Improving a nanobody step by step against a translation elongation factor-like protein

The target is a translation elongation factor-like protein from Patescibacteria group: MLEIKDRKMTYQKVGKVVHFFDKILVAVIEATDGAIKVGDMVRIGEEGTGVEQKVESMQVEHAQVDGVAKGKEAALKVTAAVKTGDVVYKVKE
The starting binder is a nanobody, with each chain numbered sequentially from its first residue: QVQLVESGGGLVQPGGSLRLSCAASGSLALMNLVGWYRQAPGEQRESVASMDSDGETKYADSVKGRFTISRDNAKNTVALQMNSLKPEDTAVYYCHALWSRGRSFGLYWGQGTQVTVSS

Co-folded model of the target and the binder:
């Protein structure tokens, strides 16, 4: 049996946007369903219309961090405007 | 890192006034935005008032005409004058400050100060 068969890139729901600071393009997200780390590829919003980006910086509880655990909130810089309620997905490999 | 400390909260009767103050350990003059948000138990947080680096202000509709945000960069403080207070203004009020440069940002807020408007 082949050790390499198919690699599937899937988007896993990890959270939602709970607040957006439009002046500086920073979204506050709640990691409702999974952790998020600096370096992850995410989509905020739906396929085709959402913001896709690498997570390059995050803050949790006022501190720069490498990630946010499930059940916690984090602020992250986004590349375009998002809306409160947008679902955050990350690429699962 | 920047620390923010709120003061001036308390118990007040409807129609009363309070002045909240926020002292910062870092330079507020370097921030893209400073402001106040509030949160009551069981409710979502609400942006109350903000001021950008140009001095332009923005207020929630629920507080326009009653609340005034001000900033004193020399004293490194942000204030919120709250007049004509109503029971629905009851919440914890948080000072916040933020900056962004390229892919980096800073977002800071304090511990909050309780405002209770009650007969």

Every structure and every binding outcome described here is computed by a model; nothing has been measured.

Step 1. With S100P, R103S and L107F in place, the binder is predicted to underperform the best design so far, which here is the starting design. All three positions lie in CDR3, the long third loop. The model finds no reliable placement for the binder before or after, so no contact can explain the drop. Proline stiffens a loop, serine removes arginine's charge, and phenylalanine is bulkier than leucine, but the effects cannot be separated. The starting design stays.

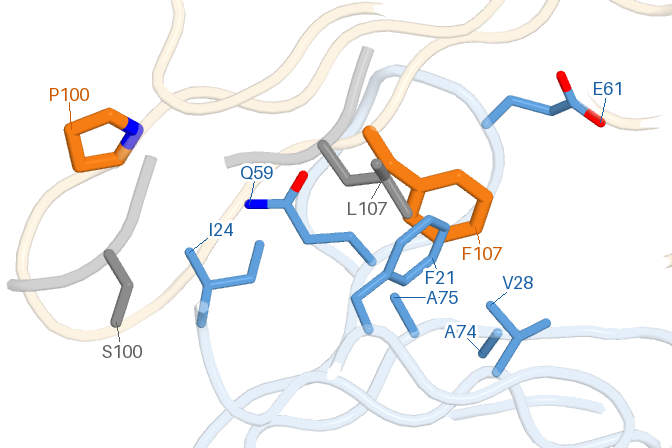
Close-up of S100P and L107F, with old side chains in gray, new ones in orange and target residues, including F21, I24 and Q59, in blue. Only one of the repeated predictions is pictured each time, with dashes for its possible hydrogen bonds; the text counts only contacts that most of the models share.

Step 2. If S100E and L107F are made, the binder is predicted to bind the target worse. Both substitutions are in CDR3: one trades a small polar serine for a larger, negatively charged glutamate, the other repeats the leucine-to-phenylalanine change of step 1. Again neither version has a dependable pose, so the cause stays open, and the starting design is retained.

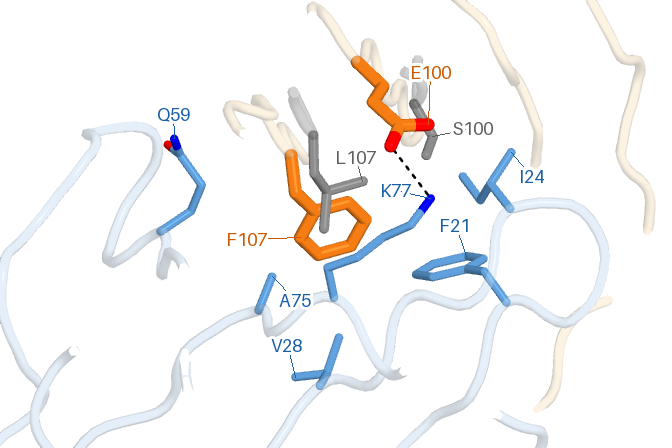
Close-up of S100E and L107F beside target residues F21, I24, Q59 and K77.

Step 3. Given N32Y, D52P and L107H, the variant is expected to fall short of the best design so far in binding the target. The substitutions touch all three loops: N32 in CDR1, D52 in CDR2 and L107 in CDR3. They bring in a large aromatic ring, a rigid proline and a polar histidine in place of a greasy leucine. With no trustworthy placement on either side, the model does not show which one hurts. None is carried forward.

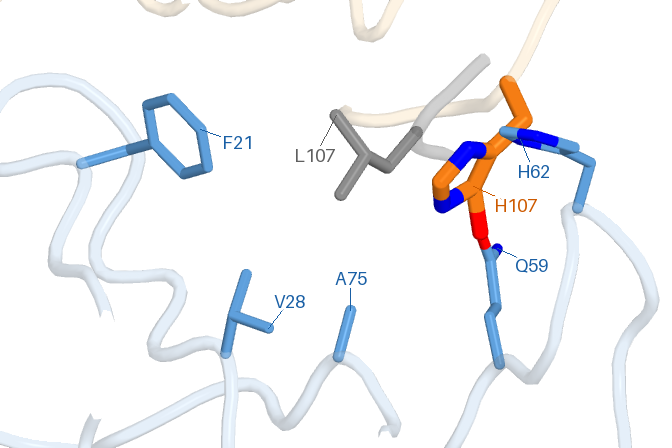
Close-up of L107H beside target residues F21, V28, Q59 and H62.

Step 4. From what the model says, N32K likely has no effect on binding. This single substitution in CDR1 swaps a neutral polar side chain for a longer, positively charged one. Neither version is placed confidently, so the contacts cannot say why the charge makes no difference. The starting design, with N32, remains the reference.

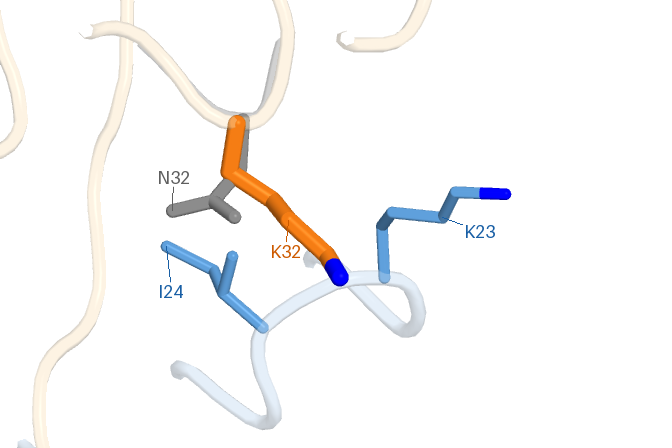
Close-up of N32K beside target residues K23 and I24.

Step 5. With G102E and L107H in place, the binder plausibly binds the target worse, by the model's estimate. Both positions are in CDR3. Glycine, which has no side chain, becomes a charged glutamate, while leucine becomes histidine, as in step 3. The poses are too uncertain to assign the loss to either substitution, and both are dropped.

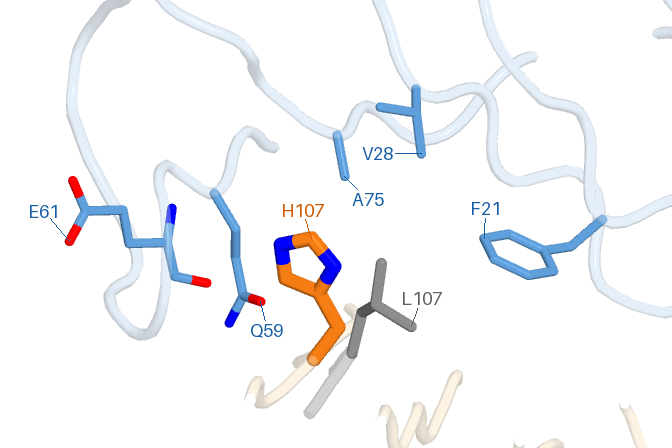
Close-up of L107H beside target residues F21, Q59, E61 and A75.

Step 6. The binder with D52Y, R103K and S104R is predicted to be a stronger hit than the best design so far. The starting design had no clear pose, but this variant has readable contacts. In CDR2, Y52 packs against the target's K23 and I24. In CDR3, K103 packs on the target's E56 and forms a salt bridge with it, while its backbone hydrogen-bonds to S57. R104 makes no lasting contact. Opposite charges probably help K103 hold E56, but the three arrived together, so the credit cannot be divided. All three are carried forward.

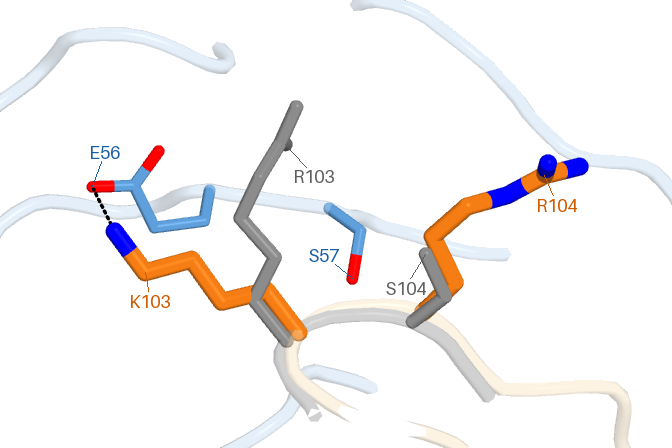
Close-up of R103K and S104R beside target residues E56 and S57.

Step 7. With S100W in place, the binder is predicted to underperform the best design so far. In that design, S100 in CDR3 hydrogen-bonds to the target's K77. The tryptophan variant has no reliable pose, so the bond can no longer be counted on. Tryptophan is far larger than serine, and probably does not fit where the small polar residue did. As the only substitution made, it accounts for the drop. S100 stays.

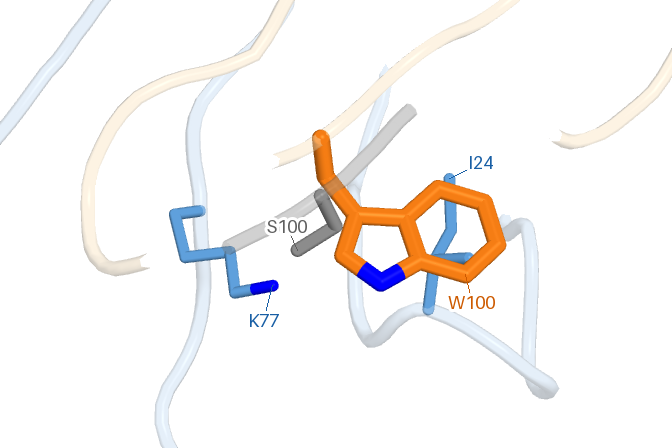
Close-up of S100W beside target residues I24 and K77.

Step 8. If Y52W and G102H are made, the binder is predicted to bind the target worse. Before the change, Y52 in CDR2 packs on the target's K23 and I24, and G102 in CDR3 gives a backbone hydrogen bond to K77. Afterwards neither contact can be placed with confidence. Tryptophan keeps an aromatic ring at 52, so the added side chain at 102 may be the greater disturbance, but the pair cannot be untangled. Both are set aside.

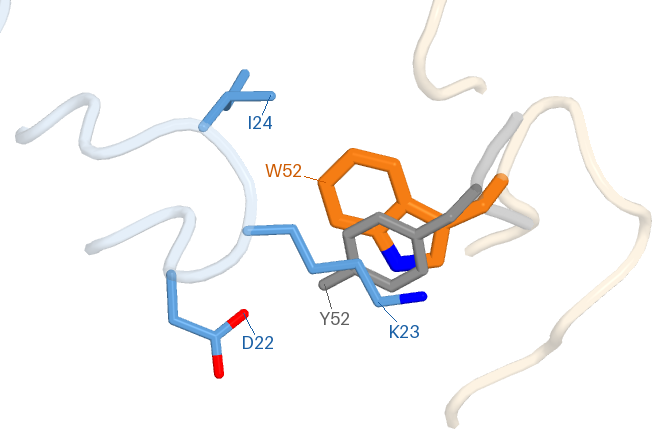
Close-up of Y52W beside target residues D22, K23 and I24.

Step 9. Given L33G and G102V, the variant is expected to fall short of the best design so far in binding the target. In CDR1, L33 packs on the target's I24, a contact glycine has no side chain to make. In CDR3, G102 again offers its backbone to K77, and valine adds bulk there. The variant has no settled pose, and either substitution could be responsible. L33 and G102 are kept.

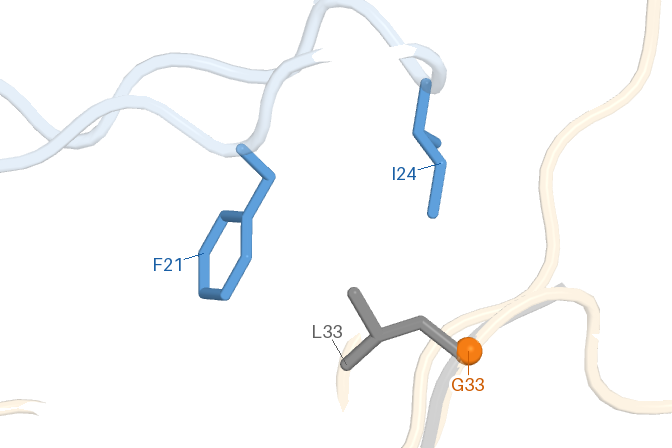
Close-up of L33G beside target residues F21 and I24, with the variant laid onto the earlier design's pose.

Step 10. From what the model says, G102L likely diminishes binding. Here the CDR3 glycine is tested alone. Its backbone hydrogen bond to the target's K77 is no longer seen with confidence once leucine is there. Since the contact comes from the backbone, a likely reason is that a bulky side chain crowds the loop at this point. The glycine stays.

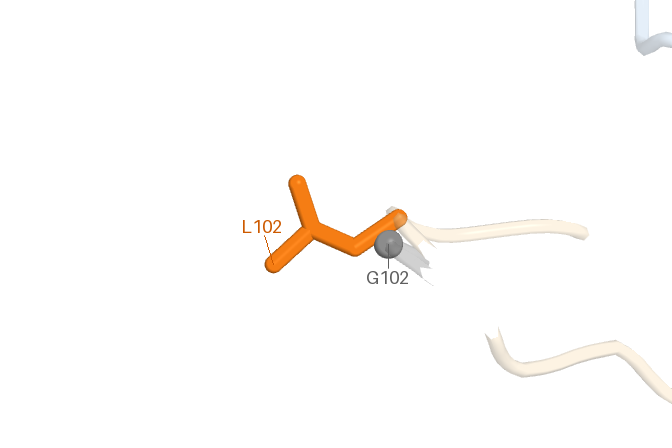
Close-up of G102L, where no target residue lies close enough to be drawn.

Step 11. With Y108H in place, the binder plausibly binds the target worse, as the model sees it. Y108, near the end of CDR3, makes only a marginal contact with the target's H62. The histidine variant has no dependable pose, so even that is lost from view. Histidine is smaller and more polar than tyrosine, which may suit this spot less. Y108 is retained.

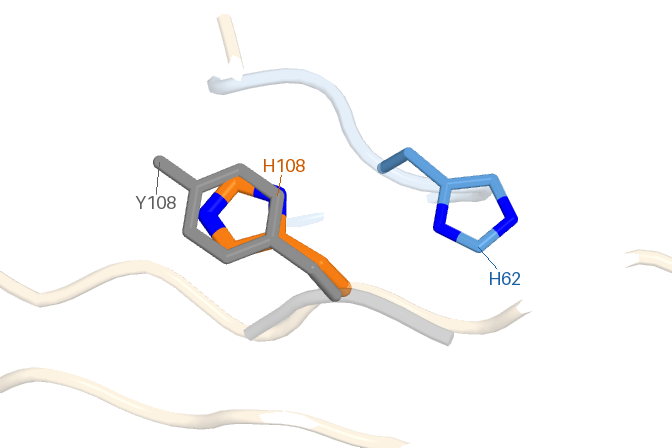
Close-up of Y108H beside target residue H62.

Step 12. The binder with Y108F is predicted to be a stronger hit than the best design so far. The position is the one from step 11, and the contact with the target's H62 goes from marginal to proper packing. Phenylalanine is tyrosine without its hydroxyl group, so a less polar ring is probably the better partner here. Nothing else changed, so the gain belongs to this substitution, and F108 is carried forward.

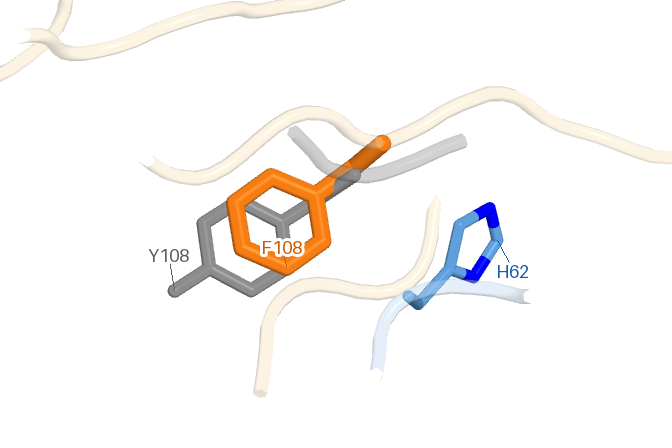
Close-up of Y108F beside target residue H62.

Step 13. With N32H, Y52L and L107I in place, the binder is predicted to underperform the best design so far by a wide margin. Three contact residues change at once. N32 had packed on the target's I24. Y52 had packed on K23 and I24, with its side chain hydrogen-bonding to the backbone of D22. L107 had packed on F21, with its backbone bonded to Q59. The variant has no clear pose. Leucine at 52 cannot make tyrosine's hydrogen bond, which may be part of the loss. All three are rejected.

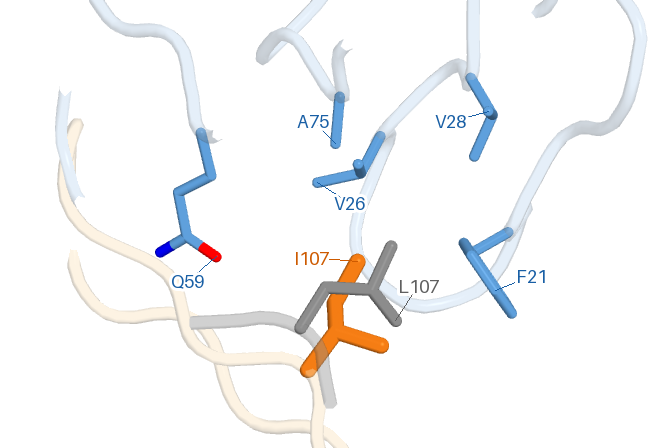
Close-up of L107I beside target residues F21, V26, Q59 and A75.

Step 14. If Y52D, E56D and L98V are made, the binder is predicted to bind the target far worse. In CDR2, Y52 loses its aromatic ring, and the binder's E56, which forms a salt bridge with the target's K23, becomes a shorter acid. In CDR3, L98 packs on F21, I24 and V26, and valine is a smaller greasy residue. No contact survives with confidence. Losing the ring and trimming the leucine are both plausible causes, but neither is isolated. The best design is unchanged.

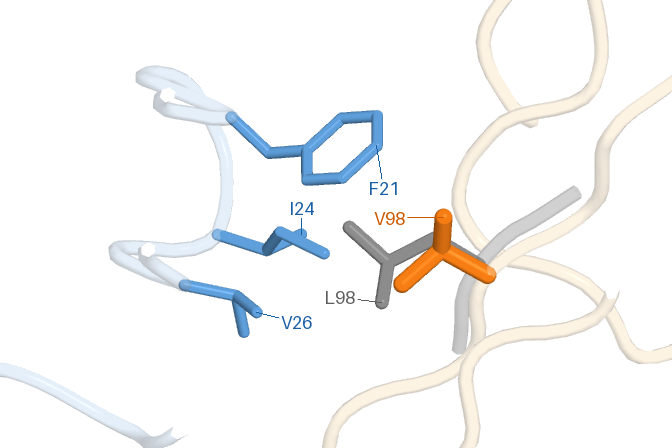
Close-up of L98V beside target residues F21, I24 and V26.

Step 15. Given L98R, F105Y and L107E, the variant is expected to fall far short of the best design so far in binding the target. All three CDR3 residues touch the target's greasy surface: L98 packs on F21, I24 and V26; F105 on V26, Q59, A75, L76 and K77, with a backbone hydrogen bond to Q64; and L107 on F21, with a backbone hydrogen bond to Q59. The variant has no reliable pose. Placing charges at 98 and 107 against nonpolar residues is the likely problem, though F105Y may contribute. None is kept.

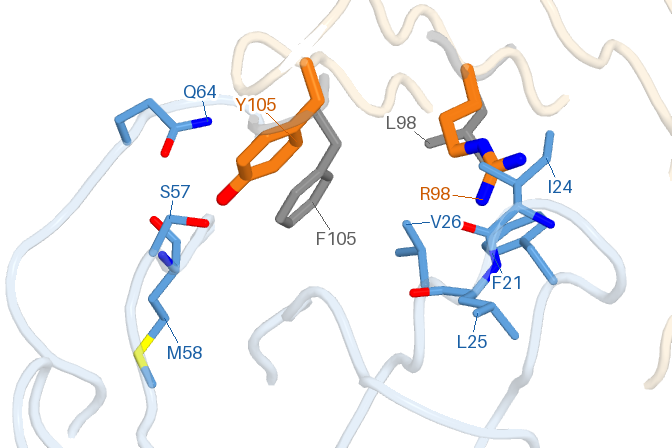
Close-up of L98R and F105Y beside target residues F21, I24, V26 and Q64, with the variant laid onto the earlier design's pose.

Step 16. From what the model says, L33D and E56D together likely enhance binding by a large margin. In CDR1, D33 still packs on the target's I24 but no longer on F21. In CDR2, D56 keeps the salt bridge to K23, and the unchanged D54 gains one of its own. Y52 gives up its hydrogen bond to D22 and its packing on I24. A second acid pairing with K23 probably outweighs these losses, but the two substitutions are not separated. Both are carried forward.

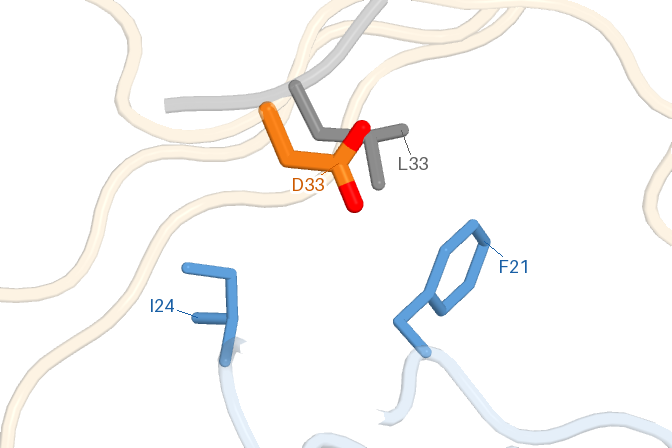
Close-up of L33D beside target residues F21 and I24.

Step 17. With D33Y, R104A and F108Y in place, the binder plausibly binds the target far worse, in the model's view. Y33 packs on the target's F21 instead of I24, position 104 has no steady contact either way, and Y108 still packs on H62. S100 gains packing on I24, while the framework residue Q44 loses its contact with T84. These modest shifts do not fully explain so large a drop. Restoring tyrosine at 108 undoes the gain of step 12, and the loss of the acid at 33 may matter too. The design from step 16 stands.

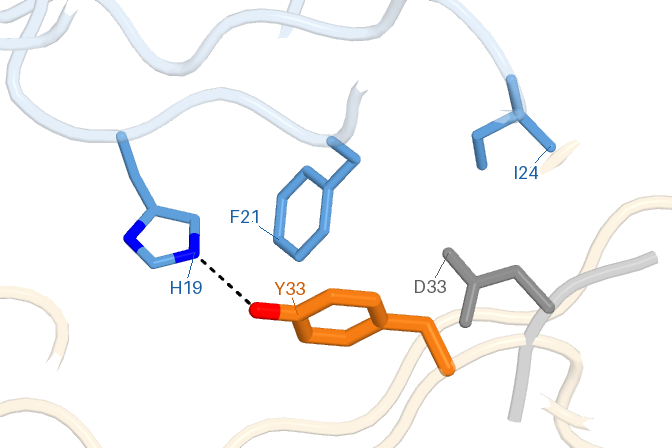
Close-up of D33Y beside target residues H19, F21 and I24.

The best design overall is the one from step 16. It carries L33D, D52Y, E56D, R103K, S104R and Y108F, and is predicted to bind far better than the starting design.

The final binder sequence: QVQLVESGGGLVQPGGSLRLSCAASGSLALMNDVGWYRQAPGEQRESVASMYSDGDTKYADSVKGRFTISRDNAKNTVALQMNSLKPEDTAVYYCHALWSRGKRFGLFWGQGTQVTVSS

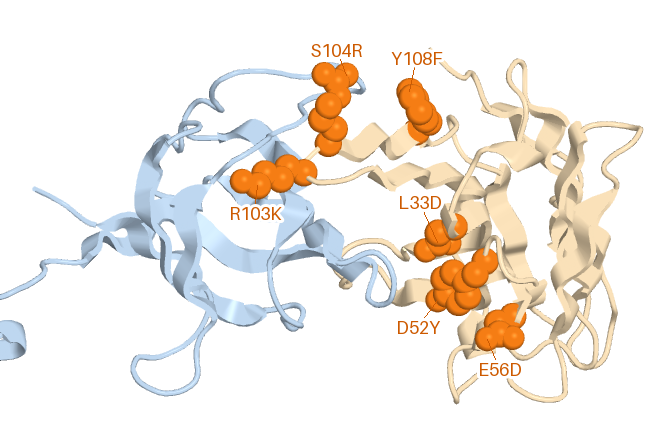
The whole final complex, with the target in pale blue, the binder in pale orange and the side chains that differ from the start as orange spheres.

What this target wants from a binder

The predictions favor a CDR3 that covers the target's greasy strands and a CDR2 that grips K23. In CDR3, L98, F105 and L107 meet F21, I24, V26 and their neighbors, and they seem to need nonpolar side chains of about their present size. Every replacement tried there did worse, though always in company. At 108, phenylalanine is favored over both tyrosine and histidine in single substitutions, and it packs on H62.

Around K23, the predictions favor aspartates at 54 and 56 with an aromatic residue at 52. More acid is not always better: putting aspartate back at 52 was part of a sharp loss. Aspartate at 33 belongs to the best design, but its own share is unproven. Elsewhere, charges pair up: K103 with the target's E56, K58 with D22, and the framework's R45 with E73.

Near K77, the predictions favor little bulk. Position 102 should stay glycine, since leucine alone weakened binding and glutamate, histidine and valine also appeared only in weaker variants. Position 100 should stay serine, since tryptophan alone was costly. The main things to avoid are large side chains at 100 and 102, and charges at 98 and 107.